Editing a two-helix minibinder against a DtxR family regulator

The starting design is a 70-residue minibinder with two helices, both lying against a bacterial transcriptional regulator of the DtxR family. Every structure here is a prediction, and every outcome is inferred from those structures without any measurement.

Target sequence: MEKERIEEMLELLWTLRESGRDALDLVIRKSSDENPNEVLEALEKDGLISIEKGKVSLAPGAERRAREIVRRYRLAETLLAQVLELEDREVMDTACKFEHVLSPKVTESICTFLGHPPVCPHGKPIPRGPCCLRAETQMKPLVSRLTDMDVGAEVSIVFIAPVQHQTLDRLGGFGVVPGSILRLHQKKPSFVVQIGETTVALDEEIAREIYVKNV

Starting binder: HLTPEEKEIAIREIRARDYQKEKLRGILKQGFYDLRNGTGMSEKELLEKAAEKIGRLLDEYEEKMREIRQ

Here is the predicted structure of the unmutated complex.
């Protein structure tokens, strides 16, 4: 049986369980596989799932595999969304395909590059991996671009890169200066930050040149 | 306050990350274009090739970050 068919079924079982659902009829209905019963039978025969009273559950050995598959998908989705800066459905469909070809090593590298994101672009938790544990014990970057921070972050401006003097003057007028504390409210369709009681919309080009640290 | 050395390290880290992001963007945009328009390669081959390129690029990034942080 093809690896991809097994991985997609395990992913489906995990994601349905996240919403408290495990009914066999629902699993079959939600599956995109041409013959979901064939996959379920193979998984049950190998002891990777159990089916009792019309409910499907992951065995411990399959739970780890399902978790890893979901992690790969959500990291791929996040990489595509952040790097391409597109909300294209075709981009997200591509993430579904990448999940089957990512090695553990590349997956960990993607996670590290992205800064160990806790949630994907659709608000779903990204299962933590070994690199996430190491990051908890390692020093984080001292400074990041504002554009690389998560929505909801409260940050202090460390410095602003050289831009046109008129731009710096306007930013200063809104309180966007080194030492100021801001909260990032929104990244799309534009960057919206709160400084004290003032809310300011920043062009991405300007936001990219504001360098911050977590408070 | 950051010391001058700490600012230099931070700037080098940020620049390395930006460079990496632009290279990843190039790989991903080219891969996306190839998938949409066909290249004579299968979809699986294109995805595997992109994943390999991403992996090598991120290995280089991690080495660069170690050098910056010493």
């Amino acid at each position: 049986m093809e690896k991809e068919r097994i991985e997609e079924m395990l992913e489906l079982l995990w994601t349905l369980r996240e919403s408290g659902r495990d009914a066999l009829d629902l699993v079959i209905r939600k599956s995109s596989d041409e013959n979901p019963n064939e996959v379920l039978e193979a998984l049950e025969k190998d002891g990777l799932i159990s089916i009792e009273k019309g409910k499907v559950s992951l065995a411990p050995g399959a739970e780890r595999r399902a978790r890893e598959i979901v992690r790969r998908y959500r990291l791929a989705e996040t990489l595509l969304a952040q790097v391409l800066e597109l909300e294209d459905r075709e981009v997200m469909d591509t993430a579904c395909k990448f999940e089957h070809v990512l090695s553990p090593k590349v997956t960990e590298s993607i996670c590290t590059f992205l800064g160990h994101p806790p949630v994907c672009p659709h608000g779903k938790p990204i299962p933590r991996g070994p690199c996430c544990l190491r990051a908890e014990t390692q020093m984080k970057p001292l400074v990041s671009r504002l554009t690389d921070m998560d929505v909801g972050a409260e940050v202090s401006i460390v410095f602003i890169a050289p831009v046109q003097h008129q731009t710096l003057d306007r930013l200063g007028g809104f309180g966007v200066v080194p030492g100021s504390i801001l909260r990032l409210h929104q990244k799309k369709p534009s960057f919206v930050v709160q400084i004290g009681e003032t809310t300011v919309a920043l062009d991405e080009e300007i936001a990219r040149e504001i360098y911050v640290k977590n408070v | 306050h950051l010391t001058p050395e700490e600012k230099e390290i931070a700037i080098r880290e940020i620049r390395a990350r930006d460079y990496q992001k632009e290279k990843l963007r190039g790989i991903l945009k080219q891969g996306f274009y190839d998938l949409r328009n066909g290249t004579g390669m299968s979809e699986k081959e294109l995805l595997e090739k992109a994943a390999e390129k991403i992996g090598r690029l991120l290995d280089e990034y991690e080495e660069k970050m170690r050098e910056i942080r010493q």

The binder's first helix runs from the target's strand residues F159 and Y211, past R145, to a helical surface bearing F113, V83 and L84. The second helix returns along the target's K97, F98, V101 and S109. Each step edits the binder and is compared with the template, the best design so far.

Step 1. R36Y is predicted to be harmful. At the end of the first helix, R36 forms a salt bridge with the target's E90, whereas tyrosine finds no lasting partner. Losing that charge pair is the likely cost, and the template keeps its arginine.

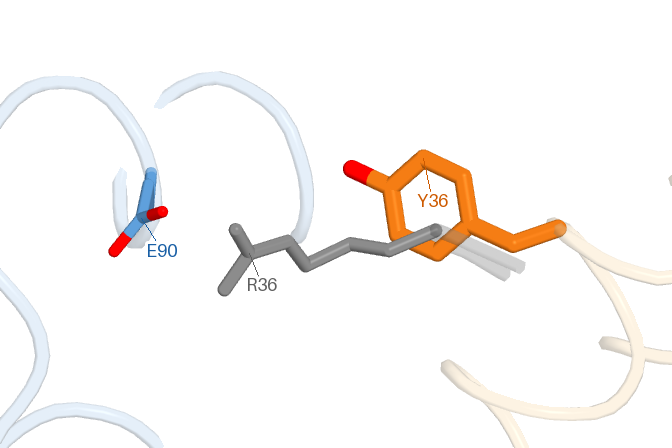
R36Y beside the target's E90, with the old side chain in gray, the new one in orange and target residues in blue. Each close-up shows one of several predicted models, with close polar atoms joined by dashes; a bond that most other predictions lack is treated as absent in the text.

Step 2. Y61V scores far below the template. Both side chains reach the target's F113 from the second helix, but elsewhere binder E62 loses its hydrogen bond to target S109, and binder L28 loses touch with target V83. A short, branched valine probably cannot fill the space of an aromatic ring, and it is less at home in a helix. Y61 stays.

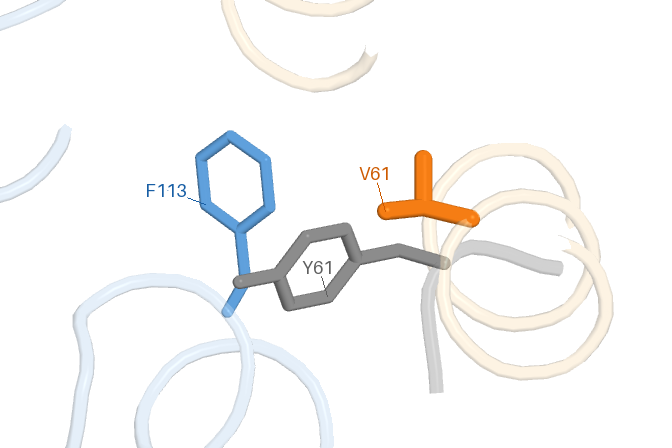
Y61V next to the target's F113.

Step 3. D18E is predicted to stabilize the complex. In the first helix, aspartate pairs with the target's R145, while glutamate bridges to both R145 and R208. Its extra methylene seems to provide useful reach, enough to outweigh a closer approach to the target's negative D148. This design becomes the template.

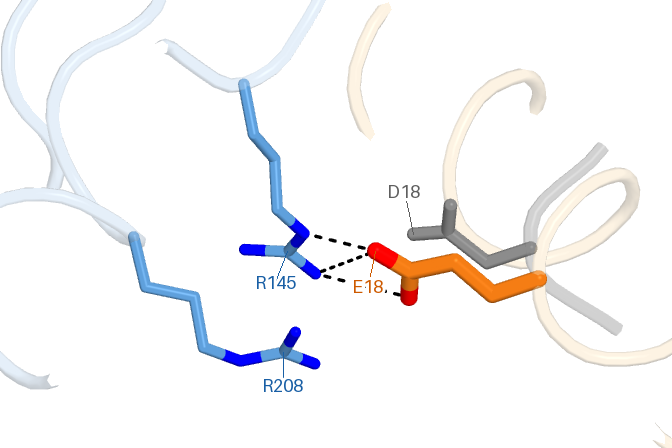
D18E with the target's R145 and R208.

Step 4. I14M/R17T/I54E is computed to be strongly unfavorable, and the binder can no longer be placed with confidence. In the template, I14 nestles among the target's P141, V143, R145 and Y211, and R17 hydrogen-bonds to the backbone of target F113. I54, on the second helix, only grazes target I110. A shorter residue at 17 or a charge in the nonpolar surroundings of 54 could be costly, as could reshaping 14, but we cannot separate them. None is kept.

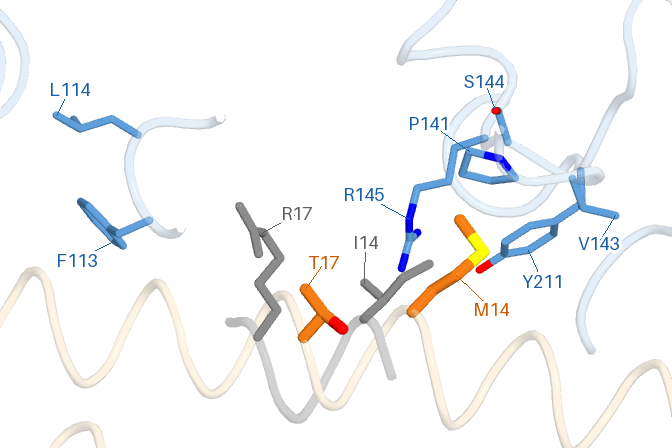
I14M and R17T among target residues including F113, P141, V143, R145 and Y211.

Step 5. E18D/K29G/E48Y comes out behind in the prediction. Returning to aspartate keeps the bridge to target R145 but gives up R208, reversing the gain of step 3. Glycine at 29 all but loses lysine's contact with target L84 and may loosen the first helix, while Y48 meets target V101 just as glutamate does. The reversal probably explains part of the decline, and the template stands.

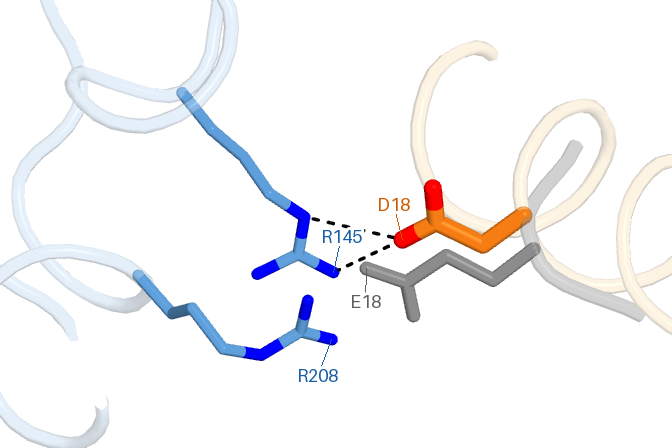
E18D with the target's R145 and R208.

Step 6. R25F/L28M/Y61I is predicted to destabilize the complex severely, leaving no reliable binding arrangement. The template's R25 hydrogen-bonds to the backbone of target V83, which a phenylalanine side chain cannot do. Its L28 sits among target L80, V83, L84 and F98, and its Y61 touches target F113 and hydrogen-bonds to the backbone of M139. Isoleucine at 61 recalls the branched valine of step 2, though any of these edits may contribute. All are dropped.

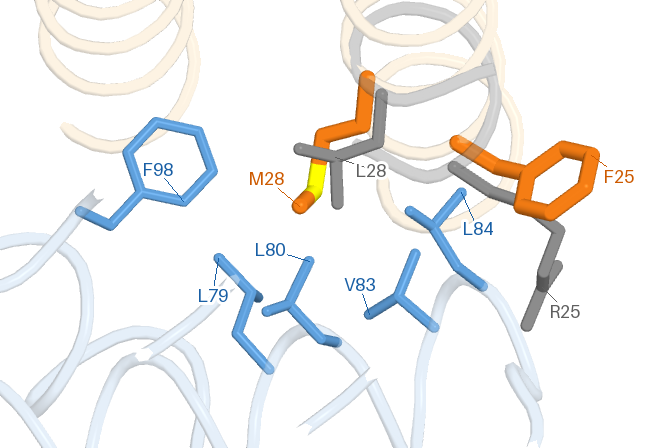
L28M and R25F beside the target's L79, L80, V83, L84 and F98.

Step 7. K7Q/F32V/L58F scores above the template. Glutamine at 7 keeps lysine's contact with target F159. Valine at 32 only brushes target L84, L86 and T94, where phenylalanine rests firmly. F58 meets the same target residues as leucine, S109, I110 and F113, and its broad ring may cover them more fully. Binder L28 also reaches target L79. No single edit can take the credit, and all three enter the template.

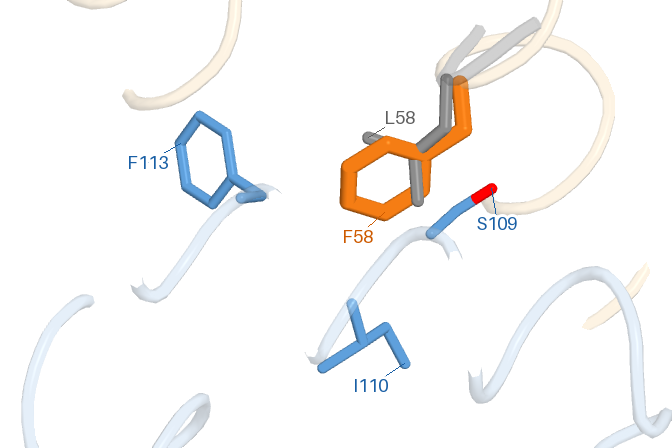
L58F against the target's S109, I110 and F113.

Step 8. I14F/L24D/L47F falls far behind in the prediction, with no trustworthy placement of the binder. The template's I14 fits against target V143 and Y211, L24 against target F113, and L47 against target K97, F98 and V101. Larger rings may crowd positions 14 and 47, and aspartate at 24 would press a charge against an aromatic face. The cause remains open, and the template is unchanged.

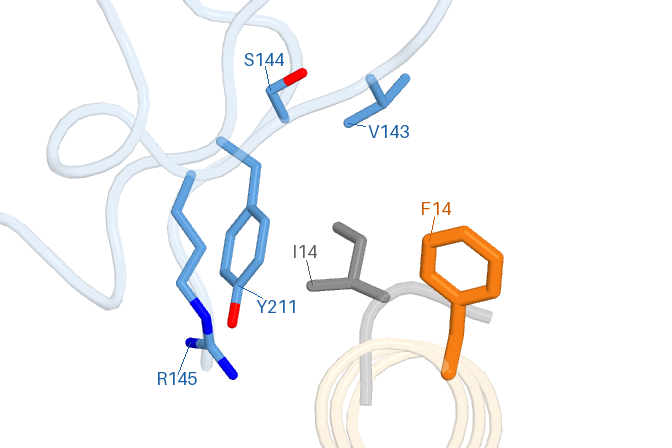
I14F, with the variant laid onto the earlier design's pose, near the target's V143, S144, R145 and Y211.

Step 9. E43K/E48Y/E62R is computed to be unfavorable. All three lie on the second helix. Lysine at 43 loses glutamate's salt bridge to target K97. R62 still hydrogen-bonds to target S109 but brings a positive charge near K105, and Y48 again preserves the contact with target V101. The two charge reversals plausibly clash with this lysine-bearing stretch of the target, and the edits are set aside.

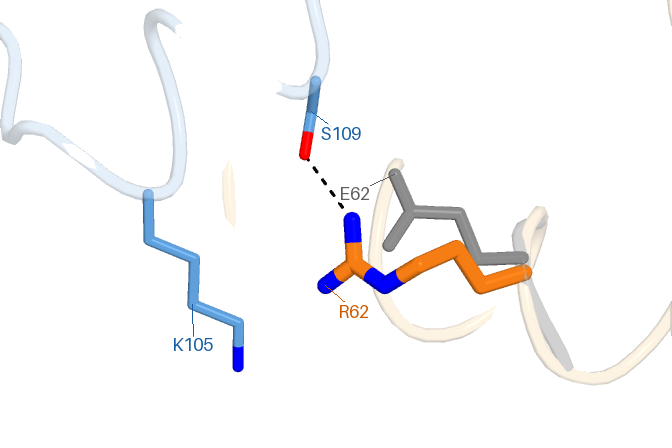
E62R near the target's K105 and S109.

Step 10. R17H/V32L/L47V is predicted to be helpful. Histidine retains the hydrogen bond to the backbone of target F113 and also lies against K140 and P141, with less positive charge than arginine would bring near that lysine. Leucine at 32 settles onto target L86 and T94, which valine hardly reaches. V47 holds target K97 and F98 but lets go of V101. Binder E13 and I14 also gain contact with target P141. A closer fit along the first helix may explain the gain, and the edits join the template together.

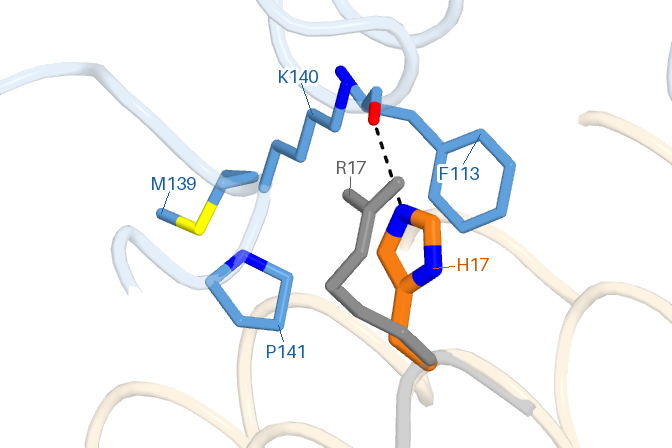
R17H with the target's F113, M139, K140 and P141.

Step 11. K21P is predicted to be very harmful. Lysine lies against target F113, while proline scarcely meets it. Binder H17 also loses both its hydrogen bond and its packing with F113, and binder I14 parts from target R145. Proline cannot donate a backbone hydrogen bond, so it probably distorts the middle of the first helix and displaces its neighbors. K21 remains.

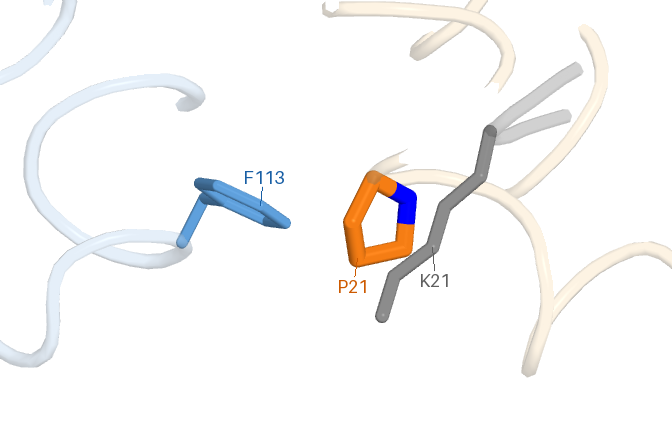
K21P near the target's F113, with the old binder laid onto the new pose.

Step 12. L2I/E13W/R15D scores below the template. In the N-terminal loop, isoleucine keeps target F159 but loses V158. W13 touches target P141, as glutamate does, and D15 turns a likely repulsion from target R145 into a salt bridge. However, binder I14 and H17 both lose P141, perhaps displaced by the bulky tryptophan. The new charge pair is not enough to carry the set, which is discarded.

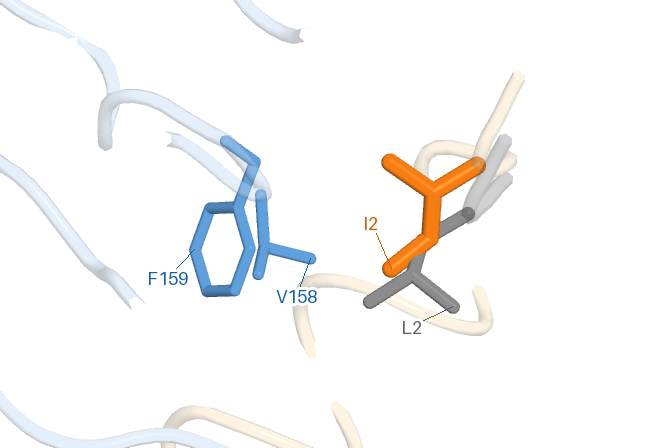
L2I beside the target's V158 and F159.

Step 13. L28E is predicted to destabilize the complex. Leucine occupies a hydrophobic patch formed by target L80, L84 and F98. Glutamate keeps only L84 and comes near the target's negative E90. Lost packing and a poorly placed charge likely outweigh a new salt bridge between binder E62 and target K105. We keep the leucine.

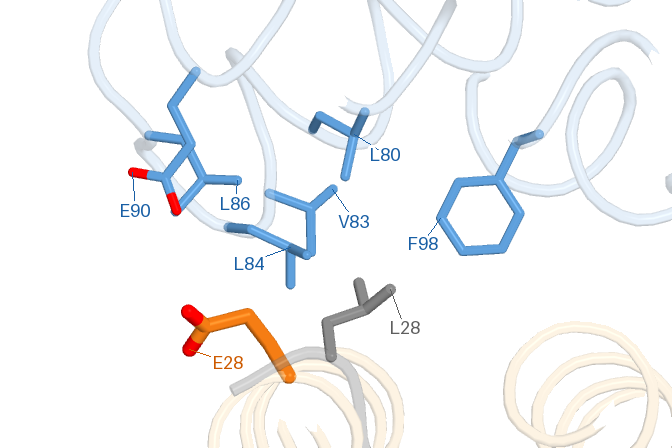
L28E among the target's L80, V83, L84, L86, E90 and F98.

Step 14. F58R comes out well behind in the prediction. Phenylalanine covers target S109, I110 and F113, whereas arginine retains only S109. Across on the first helix, H17 and Q20 lose their hold on target F113 too. Since leucine and phenylalanine both fit here, the site appears to need a nonpolar side chain. F58 stays in the template.

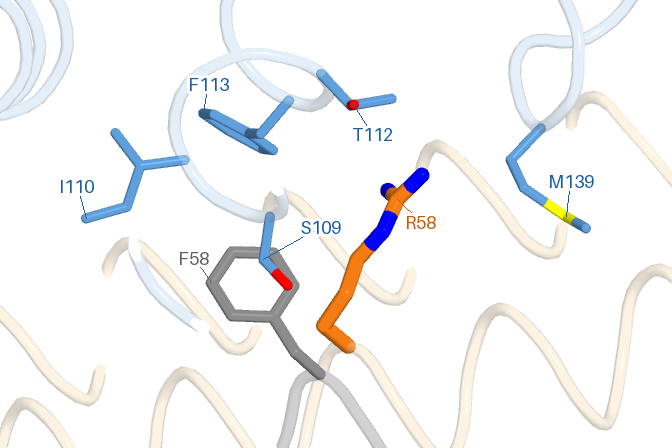
F58R near the target's S109, I110, T112, F113 and M139.

Step 15. Q7L is computed to be unfavorable. Leucine adds target V158 to glutamine's contact with F159, but binder L2 loses both of those partners, and binder A10 shifts from target F159 to V143. The new leucine seems to compete with L2 for the same surface, so Q7 is retained.

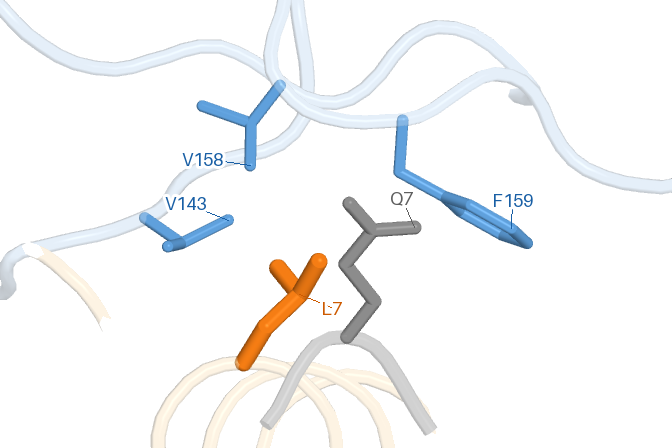
Q7L with the target's V143, V158 and F159.

The best design overall is the one from step 10. It carries K7Q/R17H/D18E/F32L/L47V/L58F, scores far above the start, and has a confidently predicted interface.

Final binder: HLTPEEQEIAIREIRAHEYQKEKLRGILKQGLYDLRNGTGMSEKELVEKAAEKIGRLFDEYEEKMREIRQ

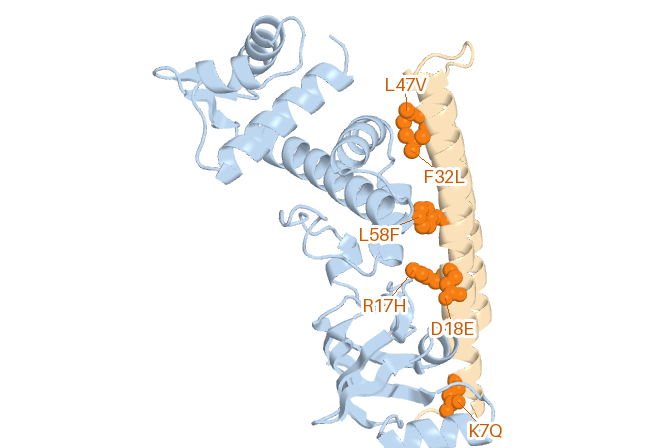
The whole final complex, with the target in pale blue, the binder in pale orange and side chains that differ from the start as orange spheres.

So what does this target want? The predictions favor a binder that surrounds the target's F113, with a large nonpolar residue at 58, tyrosine at 61 and an unbroken first helix presenting H17, K21 and L24. They favor leucine at 28 for the target's L80, L84 and F98 patch, and room for L2 beside target V158 and F159. Binder I14, L32 and V47 supply further nonpolar contact, and R25 a hydrogen bond to the target's backbone, though these are tested only in combination.

Around that core, the predictions favor complementary charges: glutamate at 18 toward target R145, arginine at 36 toward target E90 and, less certainly, acids at 43 and 62 near target K97 and K105. They disfavor charges at 28 or 58, a small branched residue at 61, proline within the first helix, and added hydrophobic contacts that displace existing ones.